Researcher: This site poses an awkward chemical problem. The target offers greasy side chains such as Phe66, Leu77 and Leu108, but acids crowd around them: Glu67, Glu69, Asp70, Glu109, Glu112, Glu115, Asp116. A binder has to satisfy both. The target is the zinc-ribbon 15 domain-containing protein from Candidatus Pacearchaeota, and the binder is a nanobody, numbered straight along its chain.

Target: MFFIFGWGHRNIKNFGQTLVQKCHVCSHISHFSLVRTRDWFTLFFIPIFPYETKYYLECPVCRNAFELEDEGNIEKLKEIAELIEKFDNKEVTKKELNKQYKILVKGLEKEEKREDEGDD
Starting nanobody: QVQLVESGGGLAQAGGSLRLSCAASGRISSKRSMAWFRQPPGKEREFVAAGSWSGSSTYYADSVKGRFTISRDNAKNTVYLQMNSLKPEDTAVYYCAAAYAYNFGWDEDKYYWGQGTQVTVSS

Backbone model:
Amino acid sequence: MFFIFGWGHRNIKNFGQTLVQKCHVCSHISHFSLVRTRDWFTLFFIPIFPYETKYYLECPVCRNAFELEDEGNIEKLKEIAELIEKFDNKEVTKKELNKQYKILVKGLEKEEKREDEGDD
Amino acid sequence: QVQLVESGGGLAQAGGSLRLSCAASGRISSKRSMAWFRQPPGKEREFVAAGSWSGSSTYYADSVKGRFTISRDNAKNTVYLQMNSLKPEDTAVYYCAAAYAYNFGWDEDKYYWGQGTQVTVSS
């Protein structure tokens, strides 16, 4: 019996637009996208389990993707992406979007200060 | 509270090499990306290179890609910029910075900044 094994099979998920940022590489101001990549181990060309998961903020202009390594920040960015999607789907108003966006961004800043000053 | 100190600057000939170091004192979150910026004479400060905390991802301005290499030694809490094939247009004050990836380019007031080190490349 011959077994066929493989790795490097990659799935990509785009969670949508998040923070408005200036890209240091291309200098354009835009909504960066939250993107997840998953690499899978395969048996007979069937994905069995993921062995690597990475998240990125991607500039829509130059396509540079900046790796995110903090799970707390990743989860907050997912919330921002969901909020913006709701706005695009007319489920929240512009006023509600702006209010909730500011709250979520402030939450990221608080996490930043706590991590710098010490213990998680 | 936290200080970044650059070193390794100086005078180099065109085509030569220099290695910059940036040592961090105090506690910096292990989730901050480290970056290098430069300010050429009479110009705005511009991005040079950045690396993720783990070192698994690196990013370069087009003007330095292939010539400069960013690296990190977490045991020494130090970031390096290896500058090869130097050109006169690389002449600038080089700054080390620490920022979270999510606010990179968003709010430079939230970065930790070094004082800068002068690099001068002669023809």

What should I know before we begin?

Modeller: That nothing here is measured: the structures, and every effect on binding, come from a structure prediction model's own scoring of the interface. In the starting model, binder Lys31 and Arg32 (CDR1) form salt bridges with target Asp70 and Asp116, CDR2 serines hydrogen-bond to Glu67 and Glu69, and CDR3 covers much of the rest. The start is our first parent sequence.

Researcher: Trial 1 is a CDR2 swap, p.Ser57Arg. Is predicted binding lower or higher after it?

Modeller: Much lower, by the model's estimate, so the parent sequence stays. Ser57 hydrogen-bonds to and packs against target Glu67. With Arg57 the model finds no placement it trusts. Opposite charge might have been expected to help; perhaps the longer side chain simply doesn't fit.

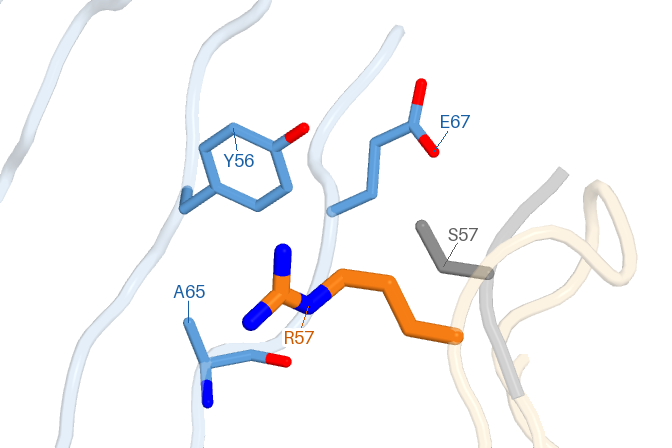
Close-up of p.Ser57Arg with target Tyr56, Ala65 and Glu67; the old side chain is gray, the new one orange and the target's residues blue. In every panel, a dashed line is a polar contact in that particular model; the text counts only contacts that most of the models share.

Researcher: Trial 2 pairs p.Ser56Ala in CDR2 with p.Ala101Glu in CDR3. If the binder carried both, would its predicted binding get stronger?

Modeller: No, it is predicted to weaken greatly, and the parent sequence is kept. Ser56 hydrogen-bonds to target Glu67, which alanine's side chain cannot do. Ala101 only grazes Leu57, Glu67 and Leu68, and Glu101 probably brings unwelcome negative charge there. The confident pose disappears, and the two effects can't be separated.

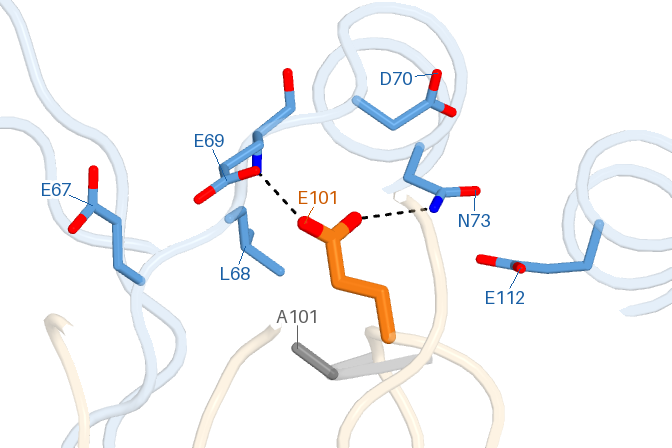
Close-up of p.Ala101Glu with target Glu67, Leu68, Glu69, Asp70, Asn73 and Glu112.

Researcher: Trial 3 joins two CDR3 swaps, p.Tyr100Lys and p.Phe104Arg. What's the predicted verdict?

Modeller: Strongly unfavourable, with much weaker computed binding; the parent sequence stands. Tyr100 packs on target Glu112 and hydrogen-bonds to its backbone and to Asp116. Phe104 packs on His24 and Phe66, while its backbone bonds to Gln21. None of this survives in a reliable pose. Losing an aromatic ring beside Phe66 is a plausible cost, though the pair doesn't isolate it.

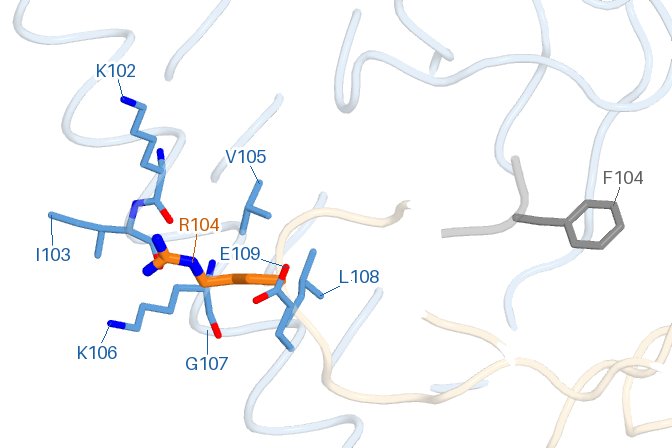
Close-up of p.Phe104Arg, laid onto the earlier design's pose, with target Lys102, Ile103, Val105, Lys106, Gly107, Leu108 and Glu109.

Researcher: Trial 4 is p.Trp106Tyr, also in CDR3. Is predicted binding lower or higher?

Modeller: Higher, according to the model, and this becomes the new parent sequence. Trp106 packs on target Gln21 alone; Tyr106 reaches Leu19, Gln21 and Val105. That broader contact may outweigh two losses elsewhere, the Lys31 salt bridge with Asp70 and the packing of Glu108 on His24.

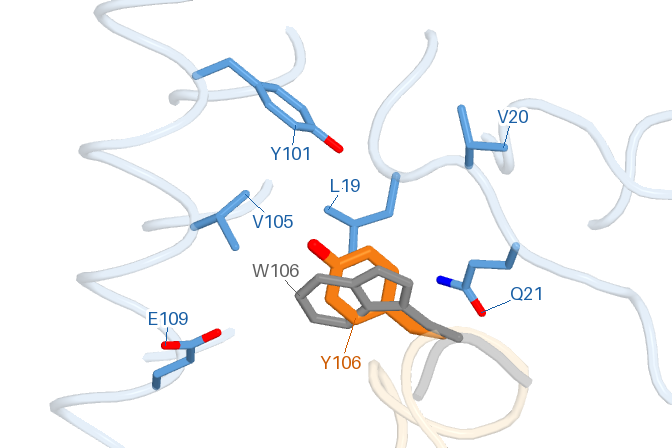
Close-up of p.Trp106Tyr with target Leu19, Val20, Gln21, Tyr101, Val105 and Glu109.

Researcher: Trial 5 changes CDR3 again, with p.Ala101Asn alone. Would predicted binding get stronger?

Modeller: No, the model has it weakening severely, so the parent sequence is unchanged. Ala101 now packs on target Phe66 and Leu68, and the asparagine version has no dependable pose. A polar side chain is probably a poor match for those two nonpolar neighbours.

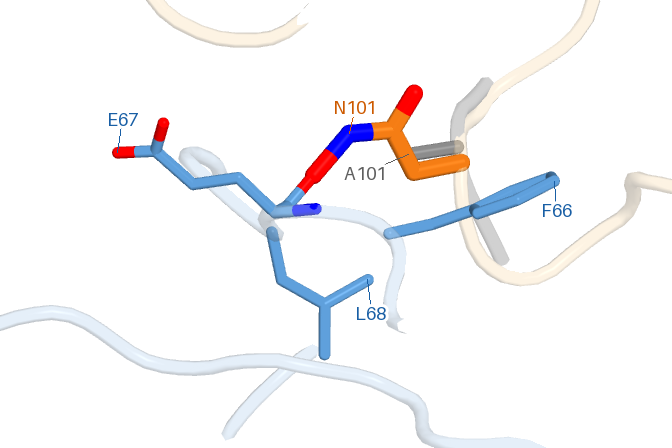
Close-up of p.Ala101Asn with target Phe66, Glu67 and Leu68.

Researcher: Trial 6 returns to CDR2 with p.Ser57Lys. What's the predicted verdict?

Modeller: Unfavourable, with far weaker modelled binding; the parent sequence remains. Ser57's hydrogen bond and packing with target Glu67 give way to an uncertain pose. As with arginine, length is a likelier culprit than charge, since lysine too should attract glutamate.

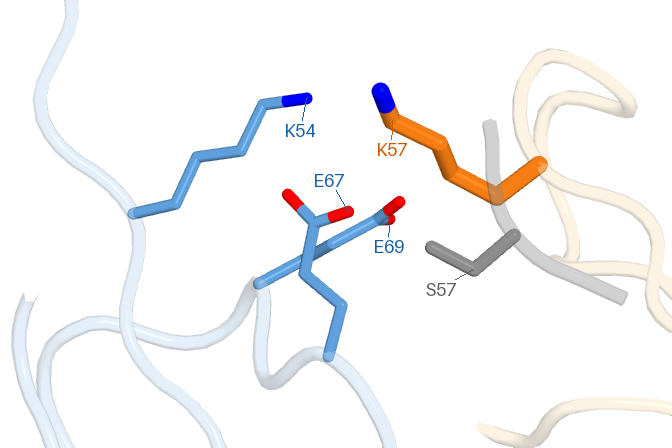
Close-up of p.Ser57Lys with target Lys54, Glu67 and Glu69.

Researcher: Trial 7 combines p.Tyr100Glu and p.Gly105Val in CDR3. Is predicted binding lower or higher?

Modeller: Lower by a wide margin, the model says, and the parent sequence holds. Tyr100 packs on target Glu112 and Glu115 and hydrogen-bonds to the latter, so Glu100 would probably face repulsion. Gly105 makes backbone hydrogen bonds to Lys22 and His24. Neither set of contacts is kept with confidence, and the trial can't apportion blame.

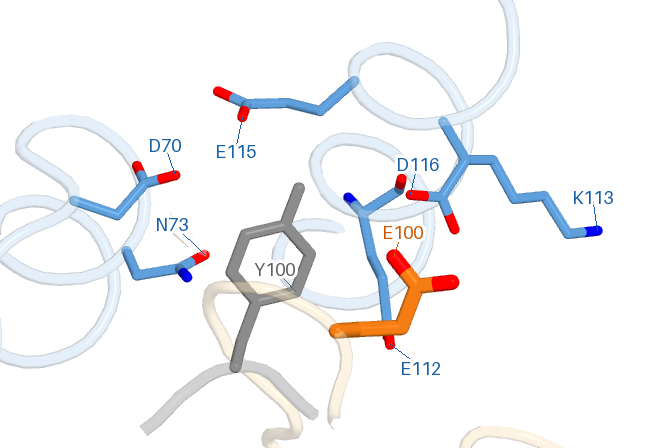
Close-up of p.Tyr100Glu, laid onto the earlier design's pose, with target Asp70, Asn73, Glu112, Lys113, Glu115 and Asp116.

Researcher: Trial 8 brings p.Tyr100Phe and p.Asn103Leu, both in CDR3. Would the binder's predicted binding get stronger with them?

Modeller: Yes, it is predicted to get stronger, and both swaps enter the new parent sequence. Tyr100's hydrogen bond to target Glu115 goes, but Phe100 packs on Asp70, Asn73, Glu112 and Glu115. Asn103 had no steady contact, and Leu103 just brushes Glu112. Wider packing by Phe100 may explain the gain, although the swaps came together. Arg32 loses its packing on Glu112, and Tyr106 its packing on Val105.

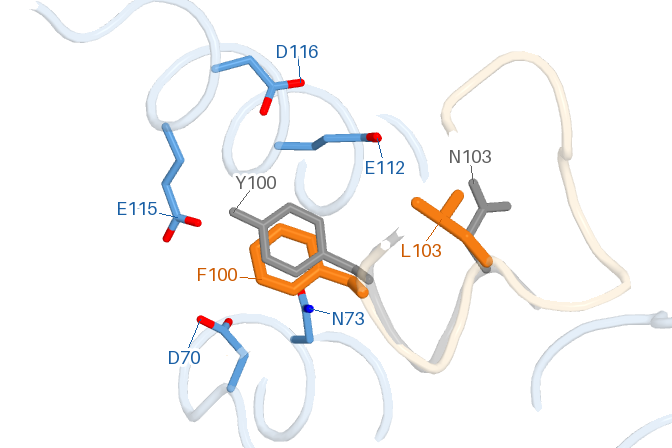
Close-up of p.Tyr100Phe and p.Asn103Leu with target Asp70, Asn73, Glu112, Glu115 and Asp116.

Researcher: Trial 9 couples p.Ala101Asn with p.Lys110Arg, again in CDR3. What's the predicted verdict?

Modeller: Unfavourable, and heavily so in the model's ranking; the parent sequence stays. Yet the contacts look richer. Ala101 and Lys110 touch the target only lightly, whereas Asn101 hydrogen-bonds to the backbone of Glu67 and Arg110 forms salt bridges with Glu109 and Glu112. The contacts don't explain this result.

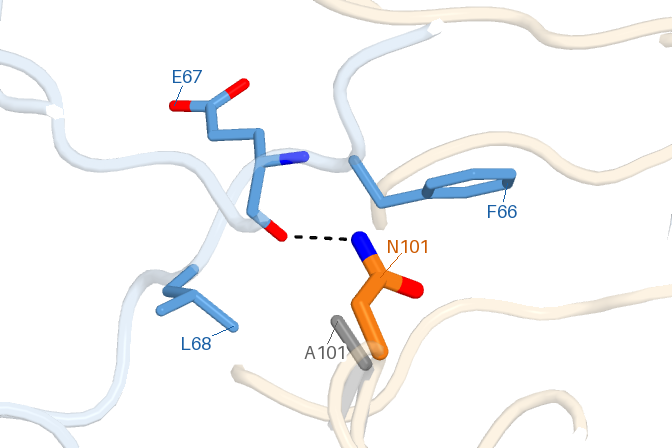
Close-up of p.Ala101Asn with target Phe66, Glu67 and Leu68.

Researcher: Trial 10 has three swaps: p.Ser52Thr in CDR2, with p.Phe100Tyr and p.Lys110Arg in CDR3. Is predicted binding lower or higher?

Modeller: Neither; the model puts it at essentially the same level, and the parent sequence is kept. Thr52 packs on target Glu67 and Glu69, which Ser52 hardly meets. Tyr100 gains a hydrogen bond to Asp116 but leaves Asp70 and Asn73. Arg110 gains a salt bridge with Glu112, while Arg27 loses one with Asp120. Gains and losses may cancel.

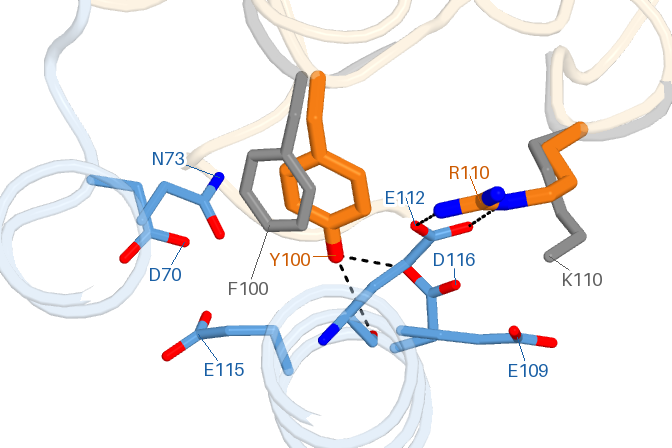
Close-up of p.Phe100Tyr and p.Lys110Arg with target Asp70, Asn73, Glu109, Glu112, Glu115 and Asp116.

Researcher: Trial 11 keeps only p.Ser52Thr and p.Phe100Tyr, leaving Lys110 alone. Would predicted binding get stronger?

Modeller: No, it is expected to weaken, so the parent sequence stays. Thr52 again packs on target Glu67 and Glu69, but Tyr100 packs only on Glu112, where Phe100 also covers Asp70, Asn73 and Glu115. That lost coverage may be the cost. Since trial 10 differs only by Arg110, arginine there seems to offset the deficit.

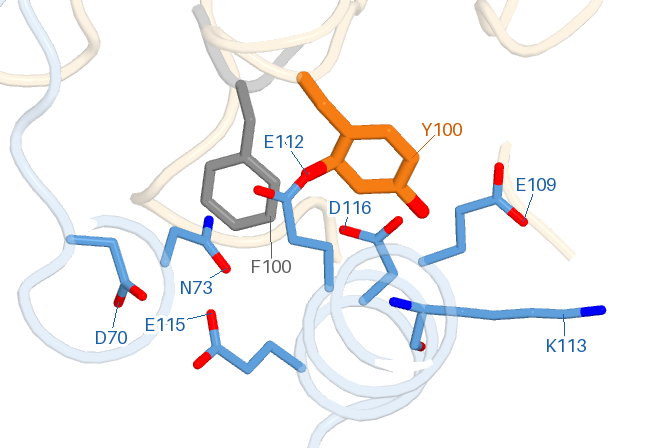
Close-up of p.Phe100Tyr with target Asp70, Asn73, Glu109, Glu112, Lys113, Glu115 and Asp116.

Researcher: Trial 12 pairs p.Tyr102Met with p.Glu108Asp in CDR3. What's the predicted verdict?

Modeller: Unfavourable, with a large drop in modelled binding; the parent sequence stands. Tyr102 packs on target Leu19, Asn73 and Leu108, and its backbone bonds to Gln21. Glu108 merely skims His24. The model can't place the double variant confidently, and these contacts don't show which swap matters, or why.

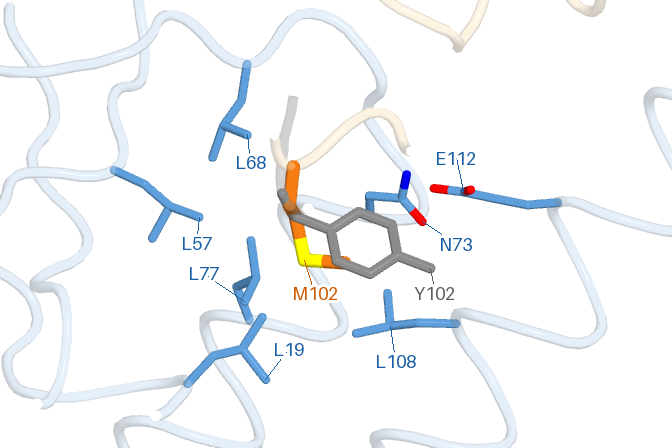
Close-up of p.Tyr102Met with target Leu19, Leu57, Leu68, Asn73, Leu77, Leu108 and Glu112.

Researcher: Trial 13 makes three CDR3 swaps: p.Ala101Val, p.Gly105Asn and p.Tyr106Val. Is predicted binding lower or higher?

Modeller: Far lower in the model's view, with no change to the parent sequence. Ala101 lightly touches target Glu67 and Leu68, Gly105 holds Lys22 and His24 through its backbone, and Tyr106 packs on Leu19 and Gln21. No trustworthy pose preserves these. A side chain at 105 may crowd that backbone pairing, but three swaps leave the cause open.

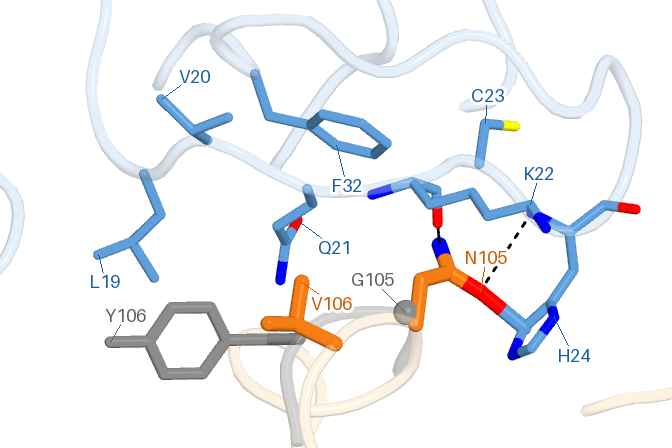
Close-up of p.Gly105Asn and p.Tyr106Val with target Leu19, Val20, Gln21, Lys22, Cys23, His24 and Phe32.

Researcher: Trial 14 joins p.Ser57Thr in CDR2 to p.Phe104Ile in CDR3. Would predicted binding get stronger?

Modeller: No, a steep weakening is predicted, and the parent sequence remains. Ser57 hydrogen-bonds to and packs on target Glu67; Phe104 bonds to Gln21 through its backbone. The variant's pose is unreliable. Threonine's extra bulk may hurt at 57, but the pairing leaves that unproven.

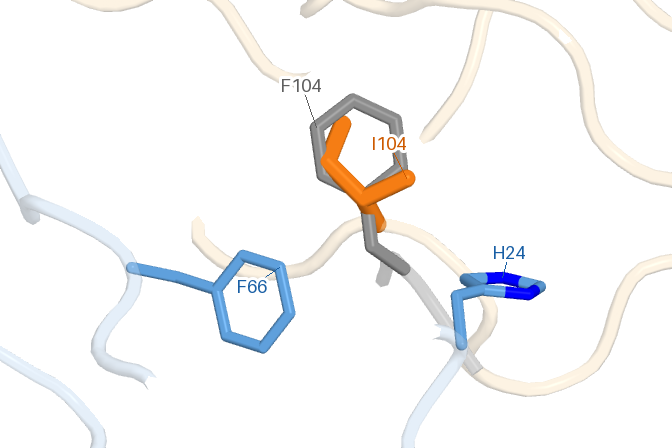
Close-up of p.Phe104Ile with target His24 and Phe66.

Researcher: Trial 15 takes p.Ser33Leu in CDR1, p.Ser52Thr in CDR2 and p.Lys110Arg in CDR3. What's the predicted verdict?

Modeller: Favourable: modelled binding improves, and all three swaps join the parent sequence. Leu33 lightly touches target Glu67, Thr52 packs on Glu67 and Glu69, and Arg110 makes salt bridges with Glu109 and Glu112, where Lys110 had only slight contact. Those salt bridges are a likely contributor, not a proven one. Trp53 and Ser54 lose backbone hydrogen bonds to Glu69, while Ala101 gains one to Gln21 and packs on Phe66.

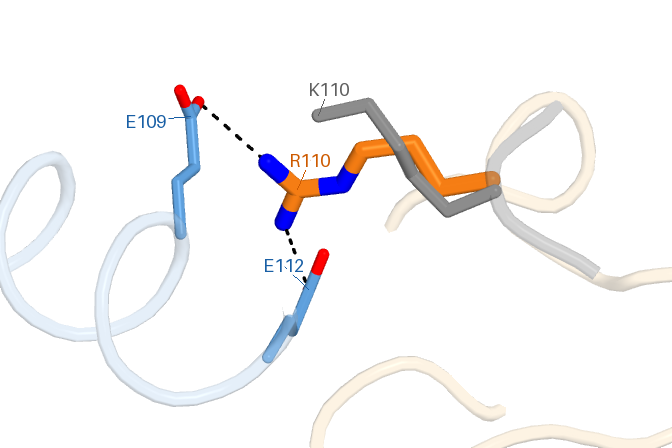
Close-up of p.Lys110Arg with target Glu109 and Glu112.

Researcher: Trial 16 combines p.Ser57Thr in CDR2 with p.Phe104Tyr and p.Gly105Glu in CDR3. Is predicted binding lower or higher?

Modeller: Lower, and by a lot, on the model's reckoning; the parent sequence is retained. At stake are Ser57's hydrogen bond to target Glu67, Phe104's packing on His24 and Phe66, and Gly105's backbone bonds to Lys22 and His24. None is confidently retained. Added bulk at all three positions may be too much, though no single swap can be blamed.

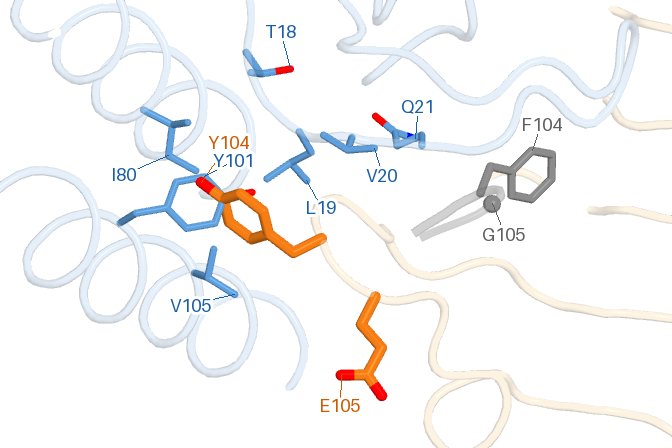
Close-up of p.Phe104Tyr and p.Gly105Glu, laid onto the earlier design's pose, with target Thr18, Leu19, Val20, Gln21, Ile80, Tyr101 and Val105.

Researcher: Trial 17 pairs p.Tyr59Leu in CDR2 with p.Tyr102Ile in CDR3. Would predicted binding get stronger?

Modeller: Yes, the model expects it to get stronger, and both swaps are carried forward. Tyr59 gives up hydrogen bonds to the backbone of target Ala65 and Glu67, but Leu59 packs on Asn64 and Phe66. Ile102 drops Tyr102's side-chain hydrogen bonds to Leu108 and Glu112, yet keeps packing on Asn73, Leu77 and Leu108. Aliphatic side chains probably suit these nonpolar neighbours. Lys31 also gains salt bridges with Asp70 and Glu111, and Arg27 one with Glu115.

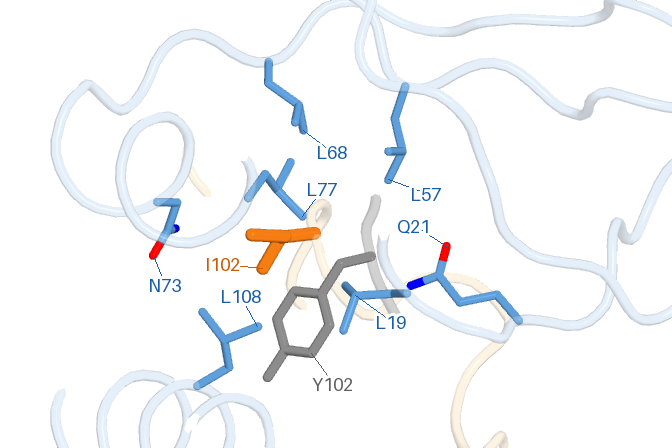
Close-up of p.Tyr102Ile with target Leu19, Gln21, Leu57, Leu68, Asn73, Leu77 and Leu108.

Researcher: Which design finishes as the best?

Modeller: The one from trial 17, predicted to bind far better than the start. It carries p.Ser33Leu, p.Ser52Thr, p.Tyr59Leu, p.Tyr100Phe, p.Tyr102Ile, p.Asn103Leu, p.Trp106Tyr and p.Lys110Arg.

Final nanobody: QVQLVESGGGLAQAGGSLRLSCAASGRISSKRLMAWFRQPPGKEREFVAAGTWSGSSTLYADSVKGRFTISRDNAKNTVYLQMNSLKPEDTAVYYCAAAFAILFGYDEDRYYWGQGTQVTVSS

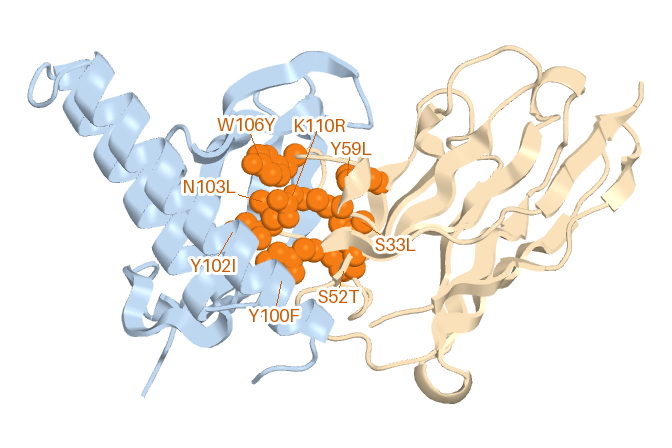
The whole final complex, target pale blue and binder pale orange, with the side chains that differ from the start shown as orange spheres.

Researcher: So what does this target want from a binder?

Modeller: The predictions favour basic side chains at the acidic rim. In the final model Arg27, Lys31, Arg32 and Arg110 all form salt bridges there, with Arg110 meeting target Glu112. But positive charge isn't welcome everywhere: arginine and lysine each fail alone at 57, and threonine fails in combinations, so small Ser57 is the safer choice.

For the greasy patches, they favour Leu59 against Phe66, Ile102 against Leu77 and Leu108, and Phe100 lying across Glu112 and Glu115. Tyr106 beats tryptophan in a clean, single-swap comparison. The gains at 59, 100 and 102 came in combinations, so credit there is shared.

Researcher: And what should I avoid?

Modeller: Asparagine at 101, which fails even alone; glutamate and valine also fail there, in company. Keep Phe104 and Gly105 too: every trial that replaces either is predicted to be far worse, though always alongside another swap. Ser56 is worth keeping for its hydrogen bonds to Glu67 and Glu69, but alanine was tried there only beside Glu101. All of this is what the model favours; whether any of these designs really binds is unknown.